# Reading a nanobody interface through its substitutions

The starting design is a 118-residue nanobody, modelled against a helix-hairpin-helix domain-containing protein from an Ignavibacteria bacterium.

Target: MAASEDSLKSLKVIPAEDTNTELVFEVIDINTASKEQLTGLPGVGESTAEKIISYRNNNKFRKAEDIMNVKGIGKKKFGKMKNFIKTE

Starting design: EVQLQESGGGLVQAGGSLRLSCAASGSSISDYMAGWYRQAPGKQREVVAVIDTDGNALYVDSVKGRFTISRDNAKNTVYLQMNSLKPEDTAVYYCNVFRLKSRPDSEWGKGTLVTVSS

Computed backbone of the complex, before any changes:
């Protein structure tokens, strides 16, 4: 059993010869990430992931800090996840 | 300038545990993010877990709750504790270090083979 296809879509394989053009790790886009990707974030369980998804259905996150508009995600939780998230 | 060496792999039965180590040399890794990756036969290398400079970690869904990435900056080393191993965890495991939005700061090593038998 391989990792979920969503996990594979968020990653790129980097050939040893050409590492300048692709990132080894691509941060999670909070506007599009699956629930499974969101629960990978520190401090985010299934309930919090559902709240993120519910919020973004009506409100696009314009910057990473906007995730704090979701109930249960304050400054402390944001500080733990900030390096792992992005917005388009 | 950072050189990395993976170790700790081996043959283990399903349900077992292994602890992988990624020893860095050449430069301190304390200011880098670090990651563990794996490549199963016939598949592309995939991220398993990433840890930032403060010790916060992100995991892929398939390993969350079973694997723990950690770092010991005094020893210039990154670890992957793997518990409740399954046959689908069989792969060569690699580590690397990177800054956000950047390519890895080290060449990929040889990795360490983890084989999980049923």
């Amino acid at each position: 059993m391989a990792a979920s296809e969503d996990s594979l879509k968020s990653l790129k394989v980097i050939p040893a010869e050409d590492t300048n053009t692709e990132l080894v790790f691509e941060v999670i886009d909070i506007n599009t990430a699956s629930k499974e990707q969101l629960t990978g974030l520190p401090g985010v369980g299934e309930s919090t992931a559902e709240k993120i998804i519910s919020y973004r259905n009506n409100n696009k996150f314009r910057k990473a800090e906007d995730i704090m508009n979701v109930k249960g995600i304050g400054k402390k939780k944001f500080g733990k996840m900030k390096n792992f998230i992005k917005t388009e | 300038e950072v050189q990395l060496q993976e170790s700790g792999g081996g043959l283990v039965q399903a349900g077992g545990s292994l602890r992988l180590s990624c020893a860095a040399s050449g430069s301190s890794i304390s200011d880098y993010m670090a990651g563990w990756y794996r490549q199963a036969p016939g598949k592309q290398r995939e991220v398993v877990a990433v840890i930032d400079t403060d010790g916060n970690a992100l995991y892929v869904d398939s390993v969350k709750g079973r694997f723990t990435i950690s770092r010991d900056n005094a020893k210039n080393t990154v670890y992957l504790q793997m518990n409740s191993l399954k046959p689908e965890d069989t792969a060569v495991y690699y580590c690397n270090v990177f800054r956000l939005k950047s390519r890895p700061d080290s060449e990929w090593g040889k990795g360490t083979l983890v084989t999980v038998s049923s």

Numbering runs sequentially along each chain, with no antibody scheme. All structures and outcomes here come from computer prediction, and none has been confirmed by experiment.

The nanobody sits on the target using its CDR loops and its framework. Binder Met33, Val50 and Leu58 gather around target Phe84, while binder Phe98 meets target Phe25. Binder Tyr37, Pro104 and Trp108 surround target Val24, and binder Tyr59 and Lys64 hydrogen-bond to the target backbone around Gly40. Each candidate is compared with the parent sequence, the best design up to that point.

## 1. Position 105

What does D105P do, replacing an acid in CDR3 with proline?

Prediction: It is favored by the calculation and becomes the parent sequence. Neither residue holds a steady target contact, but binder Leu100 now packs against target Phe25 and Val27. Proline restricts the backbone, so it may help by shaping the loop.

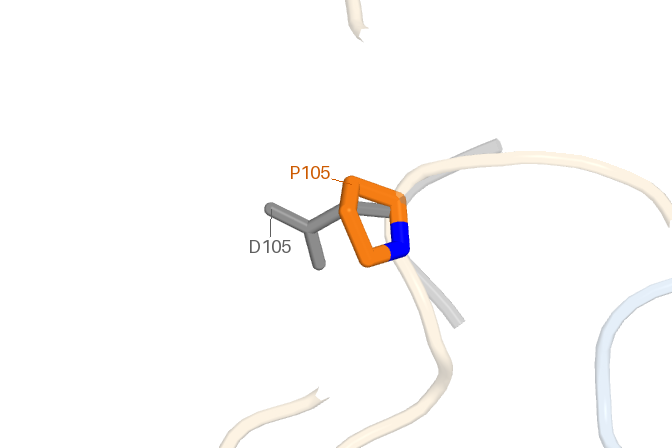
D105P, with the old side chain gray and the new one orange; target residues, blue in these close-ups, are too distant to appear here. Throughout, dashed lines are the polar contacts of just the one model drawn; the discussion ignores those that don't recur across predictions.

## 2. Position 103

Can R103F put an aromatic ring in place of a CDR3 charge?

Prediction: The candidate underperforms badly in silico. Binder Arg103 forms a salt bridge with target Asp18 and rests against Asn20 and Thr21. With phenylalanine, the complex cannot be placed reliably, perhaps because a nonpolar ring suits this polar stretch poorly.

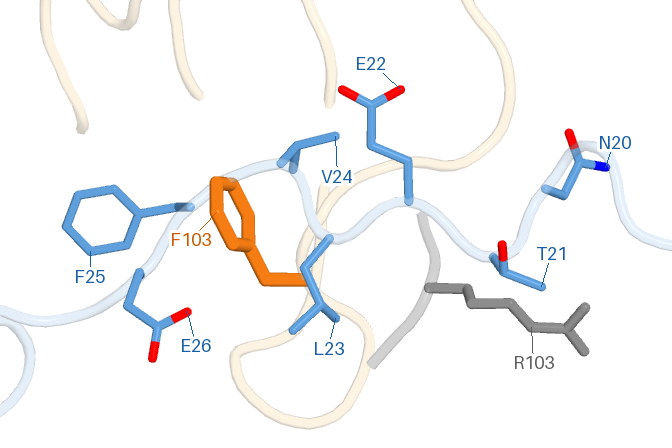
R103F laid onto the parent pose, beside target Asn20 through Glu26.

## 3. Positions 59 and 98

How does Y59R+F98V fare, with aromatics exchanged in both CDR2 and CDR3?

Prediction: It is inferior by the score. Binder Arg59 keeps the backbone hydrogen bond to target Gly40, while the smaller Val98 touches target Leu23 and Phe25 instead of Val24 and Phe25. The pose shifts and some new contacts form, but binder Pro104 and Trp108 leave target Val24, and Leu100 leaves target Val27. Either substitution could be responsible.

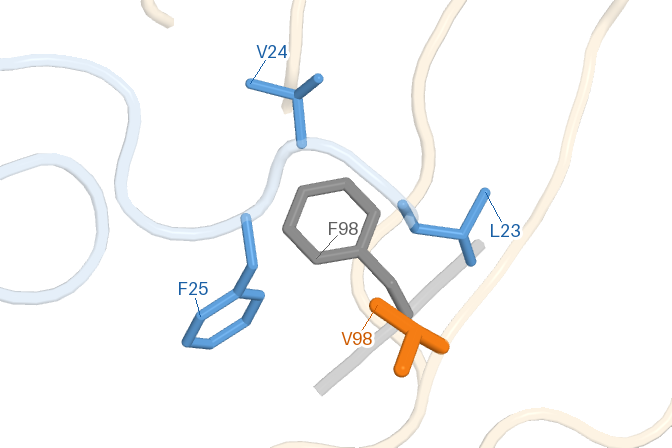
F98V with target Leu23, Val24 and Phe25.

## 4. Positions 57 and 58

What happens when A57I+L58F enlarges two neighbors in CDR2?

Prediction: The pair outperforms the parent sequence in silico and replaces it. Binder Ile57, like alanine, only grazes the target. Phe58 keeps leucine's contacts with target Ile28 and Phe84 and adds Phe25, Gly40 and Leu41, although binder Leu100 loses target Phe25. Fuller hydrophobic packing is a plausible explanation, but this candidate cannot separate the two substitutions.

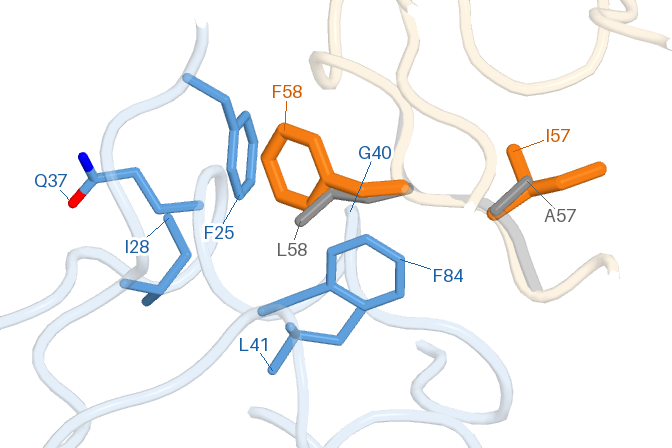
A57I+L58F with target Phe25, Ile28, Gln37, Gly40, Leu41 and Phe84.

## 5. Positions 57 and 103

Where does I57V+R103Y lead, trimming CDR2 and giving CDR3 a polar aromatic?

Prediction: The calculation strongly disfavors it and finds no dependable pose. In the parent, binder Ile57 brushes target Gly40, Leu41, Pro42 and Phe84, and Arg103 brushes target Asn20. These light contacts explain little, though the result echoes the earlier ring at 103.

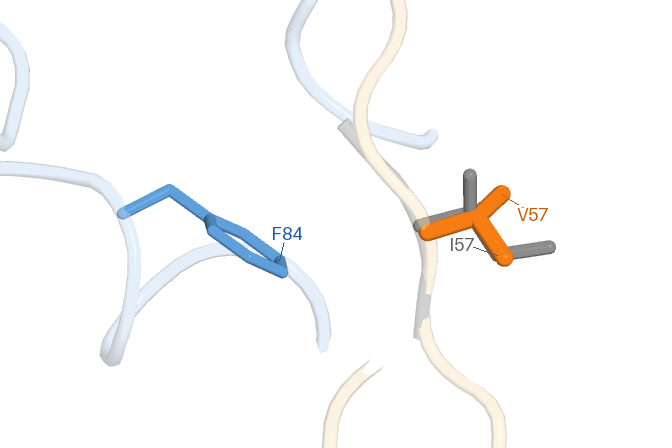
I57V laid onto the parent pose, near target Phe84.

## 6. Position 104

Does P104R change how CDR3 meets the target?

Prediction: Yes, and it underperforms in silico. Binder Pro104 packs against target Val24, whereas arginine reaches to target Asn20. The pose moves, and binder Pro105 takes over the Val24 contact. A compact, rigid residue seems to suit 104 better than a long, charged one.

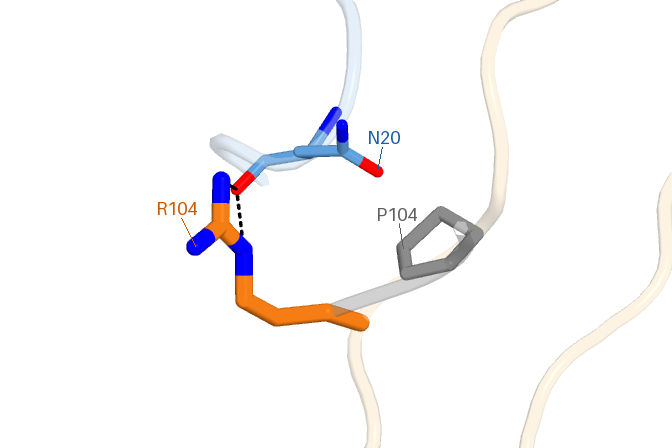
P104R near target Asn20, with the old binder laid onto the new pose.

## 7. Position 103

How does R103F behave now that the parent carries Ile57 and Phe58?

Prediction: It is far inferior by the score, again with no reliable pose. Here binder Arg103 only skims target Asn20, so a lost salt bridge cannot be the whole explanation.

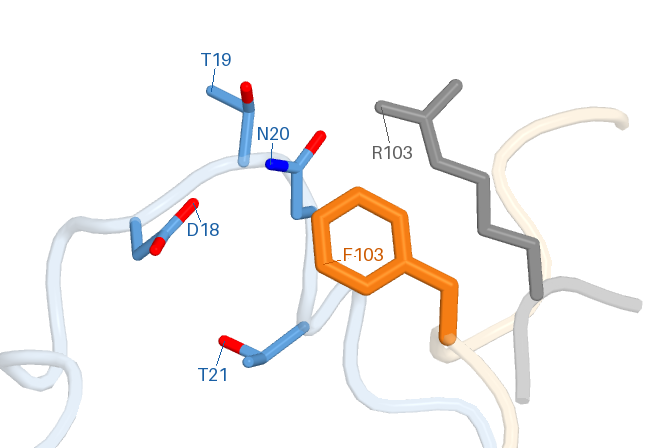
R103F laid onto the parent pose, beside target Asp18 through Thr21.

## 8. Positions 33 and 59

What follows from M33F+Y59L, adding a ring to CDR1 and removing one from CDR2?

Prediction: The calculation favors the pair, and both substitutions are carried forward. Binder Met33 packs against target Phe84, whereas Phe33 lies against neighboring Asn83. Leu59 retains the bond to target Gly40, which uses only backbone atoms. These contacts do not reveal which substitution helps.

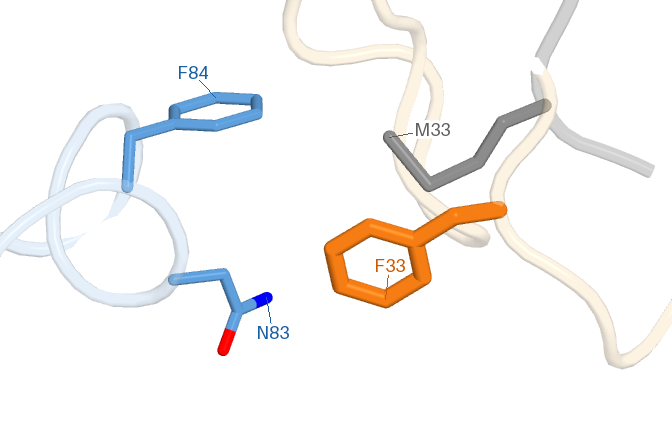
M33F with target Asn83 and Phe84.

## 9. Position 103

And what of R103F with Phe33 and Leu59 in place?

Prediction: It underperforms by a wide margin in silico. The salt bridge from binder Arg103 to target Asp18, present in this parent, disappears. Phenylalanine finds no lasting contact and the pose shifts. Across three backgrounds, arginine appears the better match for this polar, acidic region.

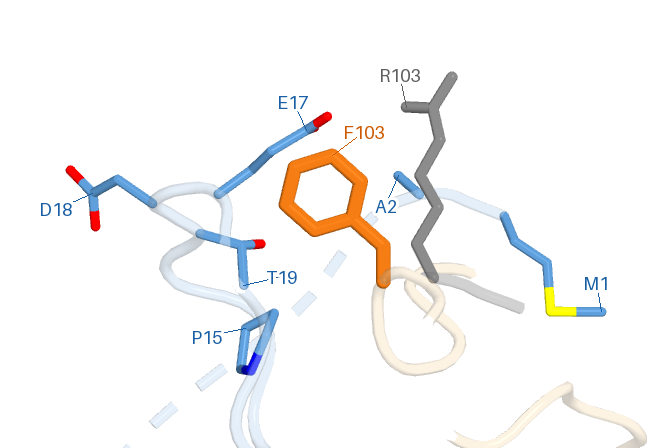
R103F near target Pro15, Glu17, Asp18 and Thr19, with the old binder laid onto the new pose.

## 10. Position 56

What is the effect of N56D, which gives CDR2 a negative charge with little change in shape?

Prediction: It is heavily disfavored by the calculation. Binder Asn56 packs against target Lys80 and Phe84, and aspartate yields no trustworthy pose. Despite the nearby lysine, burying a charge beside an aromatic ring may be costly.

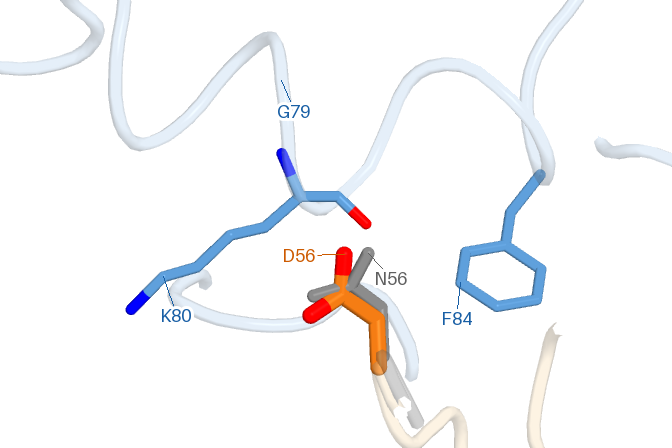
N56D laid onto the parent pose, with target Gly79, Lys80 and Phe84.

## 11. Position 57

What if I57A restores the original alanine?

Prediction: The candidate is superior by the score and becomes the parent sequence. Both side chains touch the target only lightly, and binder Asn56 loses its contact with target Phe84, so the contacts do not explain the gain. The reversal does suggest that Phe58 drove the improvement in candidate 4.

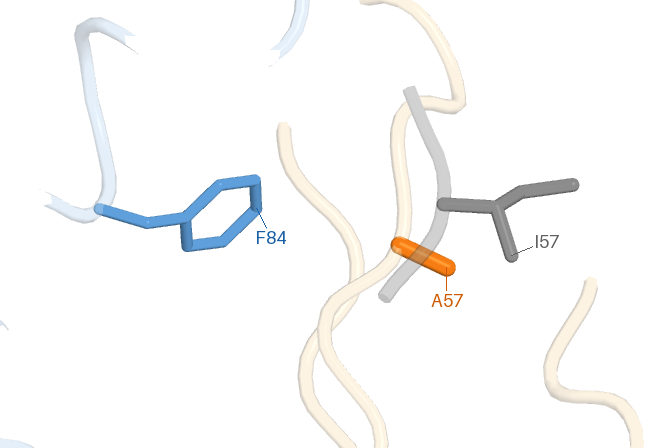
I57A near target Phe84.

## 12. Position 100

Can L100E trade a hydrophobic CDR3 residue for an acid?

Prediction: The result is greatly inferior by the score. Binder Leu100 packs against target Val27, while glutamate merely grazes target Asn83. The pose shifts, and binder Tyr37 loses a hydrogen bond to the backbone of target Val24. A carboxylate is probably a poor partner for valine.

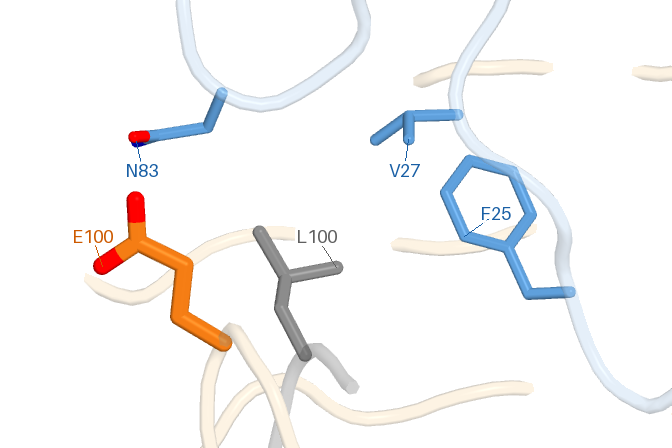
L100E with target Phe25, Val27 and Asn83.

## 13. Position 107

How about E107M, which removes a charge near the end of CDR3?

Prediction: The calculation disfavors it. Neither residue contacts the target steadily, yet the pose changes, and binder Tyr37 loses its hydrogen bond and Trp108 its packing at target Val24. The effect is presumably indirect, perhaps through the loop's conformation.

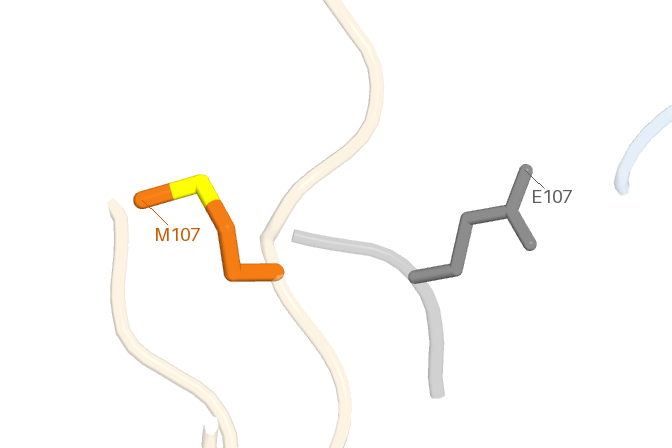
E107M, with the old binder laid onto the new pose and no target residue near enough to draw.

## 14. Positions 58 and 96

What comes of F58Y+N96H, a hydroxyl in CDR2 and a histidine at the base of CDR3?

Prediction: The pair severely underperforms in silico, leaving the pose unresolved. In the parent, binder Phe58 sits among target Leu11, Phe25, Ile28, Gly40, Leu41 and Phe84, while Asn96 just touches target Val24. A hydroxyl might be unwelcome in that nonpolar pocket, but histidine could also contribute.

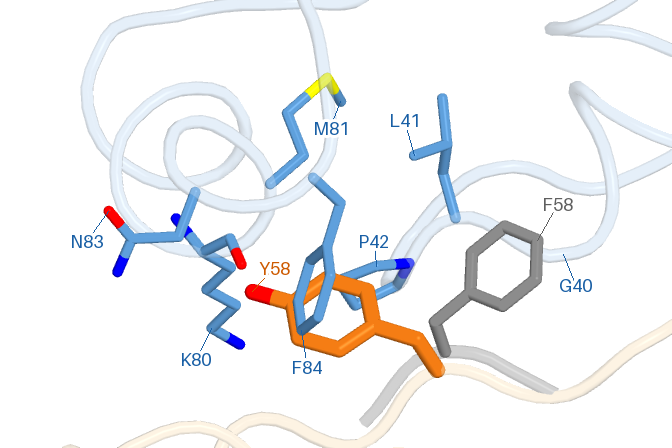
F58Y laid onto the parent pose, with target residues including Gly40, Leu41, Pro42 and Phe84.

## 15. Position 98

Is F98L, aromatic to aliphatic, an even exchange in CDR3?

Prediction: No, the calculation disfavors it sharply and settles on no pose. Binder Phe98 spans target Val24 and Phe25. Since valine here was also part of an inferior candidate, the broad ring seems to supply something that smaller hydrophobic residues lack.

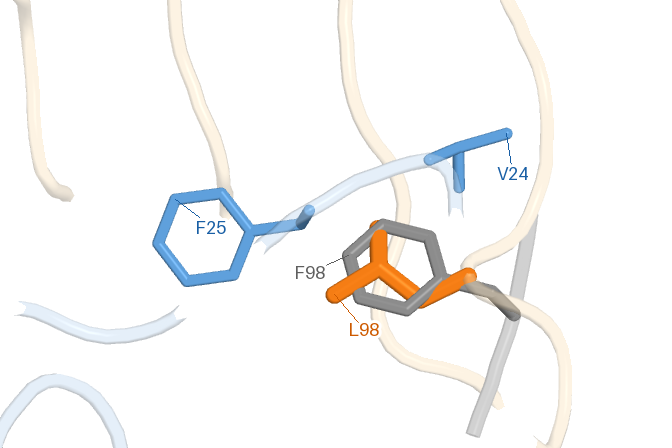
F98L laid onto the parent pose, with target Val24 and Phe25.

## 16. Position 59

What does L59F do by returning a ring to this CDR2 site?

Prediction: The score is essentially level, and Leu59 stays. The backbone hydrogen bond to target Gly40 persists, as it does with tyrosine and arginine, which suggests that it depends little on the side chain.

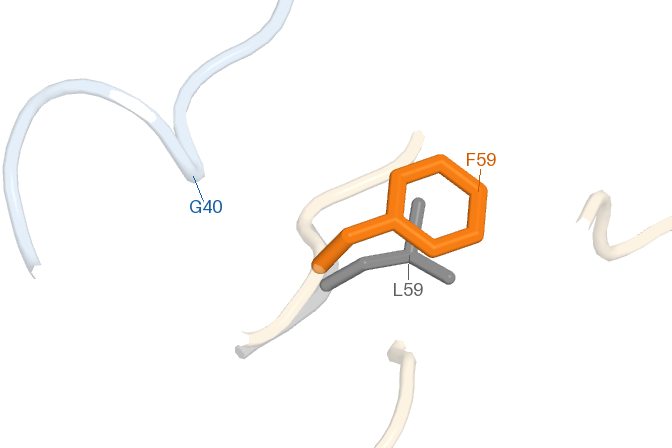
L59F with target Gly40.

## 17. Positions 96 and 103

How does N96Q+R103E fare, lengthening one CDR3 side chain and reversing the charge of another?

Prediction: It is inferior by the score. Binder Gln96 grazes target Val24 as asparagine does. Arg103 lightly touches target Asn20 through Leu23, but Glu103 has no steady contact and the pose shifts. Repulsion from the acidic target loop is plausible, though neither substitution is isolated.

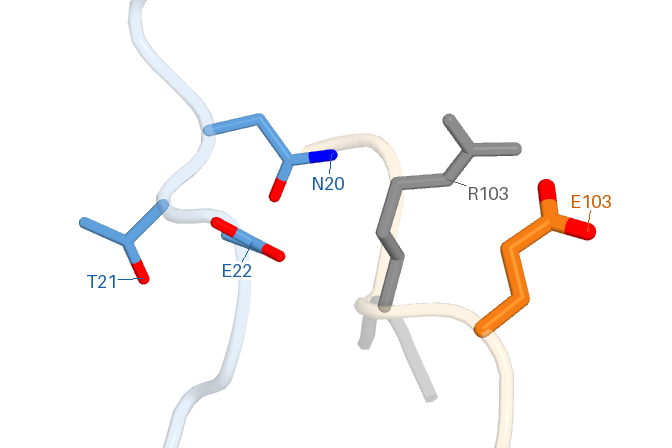
R103E with target Asn20, Thr21 and Glu22.

## 18. Position 100

What happens when L100Y places a larger, aromatic residue in CDR3?

Prediction: It substantially underperforms in silico. Tyrosine packs against target Asn83 instead of Val27. In the shifted pose, binder Tyr37 loses its hydrogen bond and Phe98 its packing at target Val24. Together with glutamate, this suggests that the site prefers a moderately sized, nonpolar side chain.

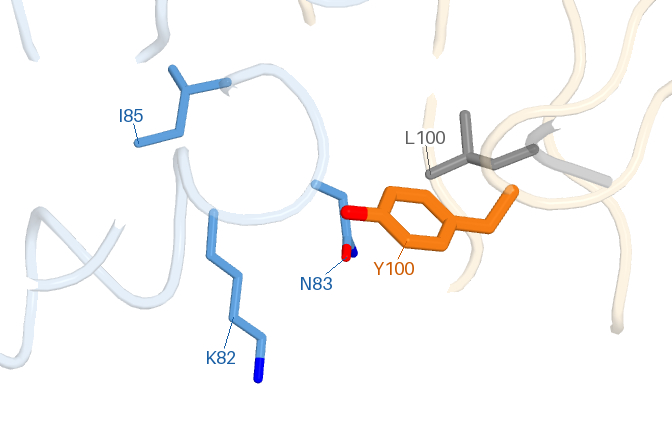
L100Y near target Lys82, Asn83 and Ile85, with the old binder laid onto the new pose.

## What this target wants from a binder

The best design is candidate 11, carrying M33F+L58F+Y59L+D105P. It is far superior to the start by the score, and its interface is predicted with confidence.

Final design: EVQLQESGGGLVQAGGSLRLSCAASGSSISDYFAGWYRQAPGKQREVVAVIDTDGNAFLVDSVKGRFTISRDNAKNTVYLQMNSLKPEDTAVYYCNVFRLKSRPPSEWGKGTLVTVSS

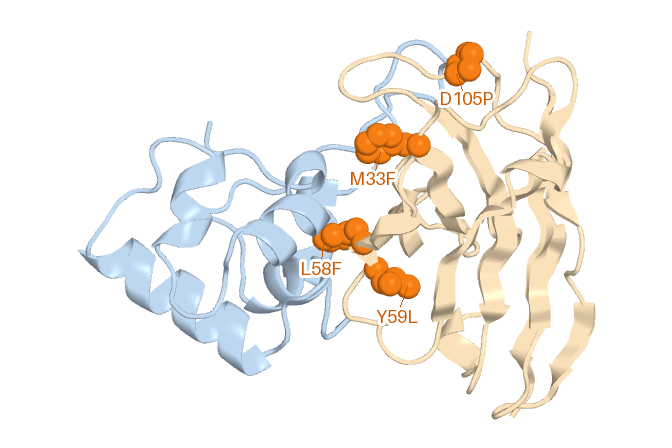
The final complex, with the target pale blue, the binder pale orange and side chains that differ from the start as orange spheres.

The predictions favor a hydrophobic center: binder Phe58 in the pocket lined by target Phe25, Ile28, Leu41 and Phe84, Phe98 across target Val24 and Phe25, and Leu100 against target Val27. Binder Tyr37, Pro104 and Trp108 enclose target Val24. Hydrogen bonds from binder Tyr37, Asp61, Lys64 and the backbone of 59 complete the interface, and 59 accepts leucine or phenylalanine.

At the binder's edges, the predictions favor small Ala57, neutral Asn56, positive Arg103 and, as part of a pair, Phe33. They also prefer Pro105 and Glu107, although neither holds a steady target contact. They argue against acids at 56 or 100, tyrosine at 100, a smaller residue at 98, aromatics at 103 and arginine at 104.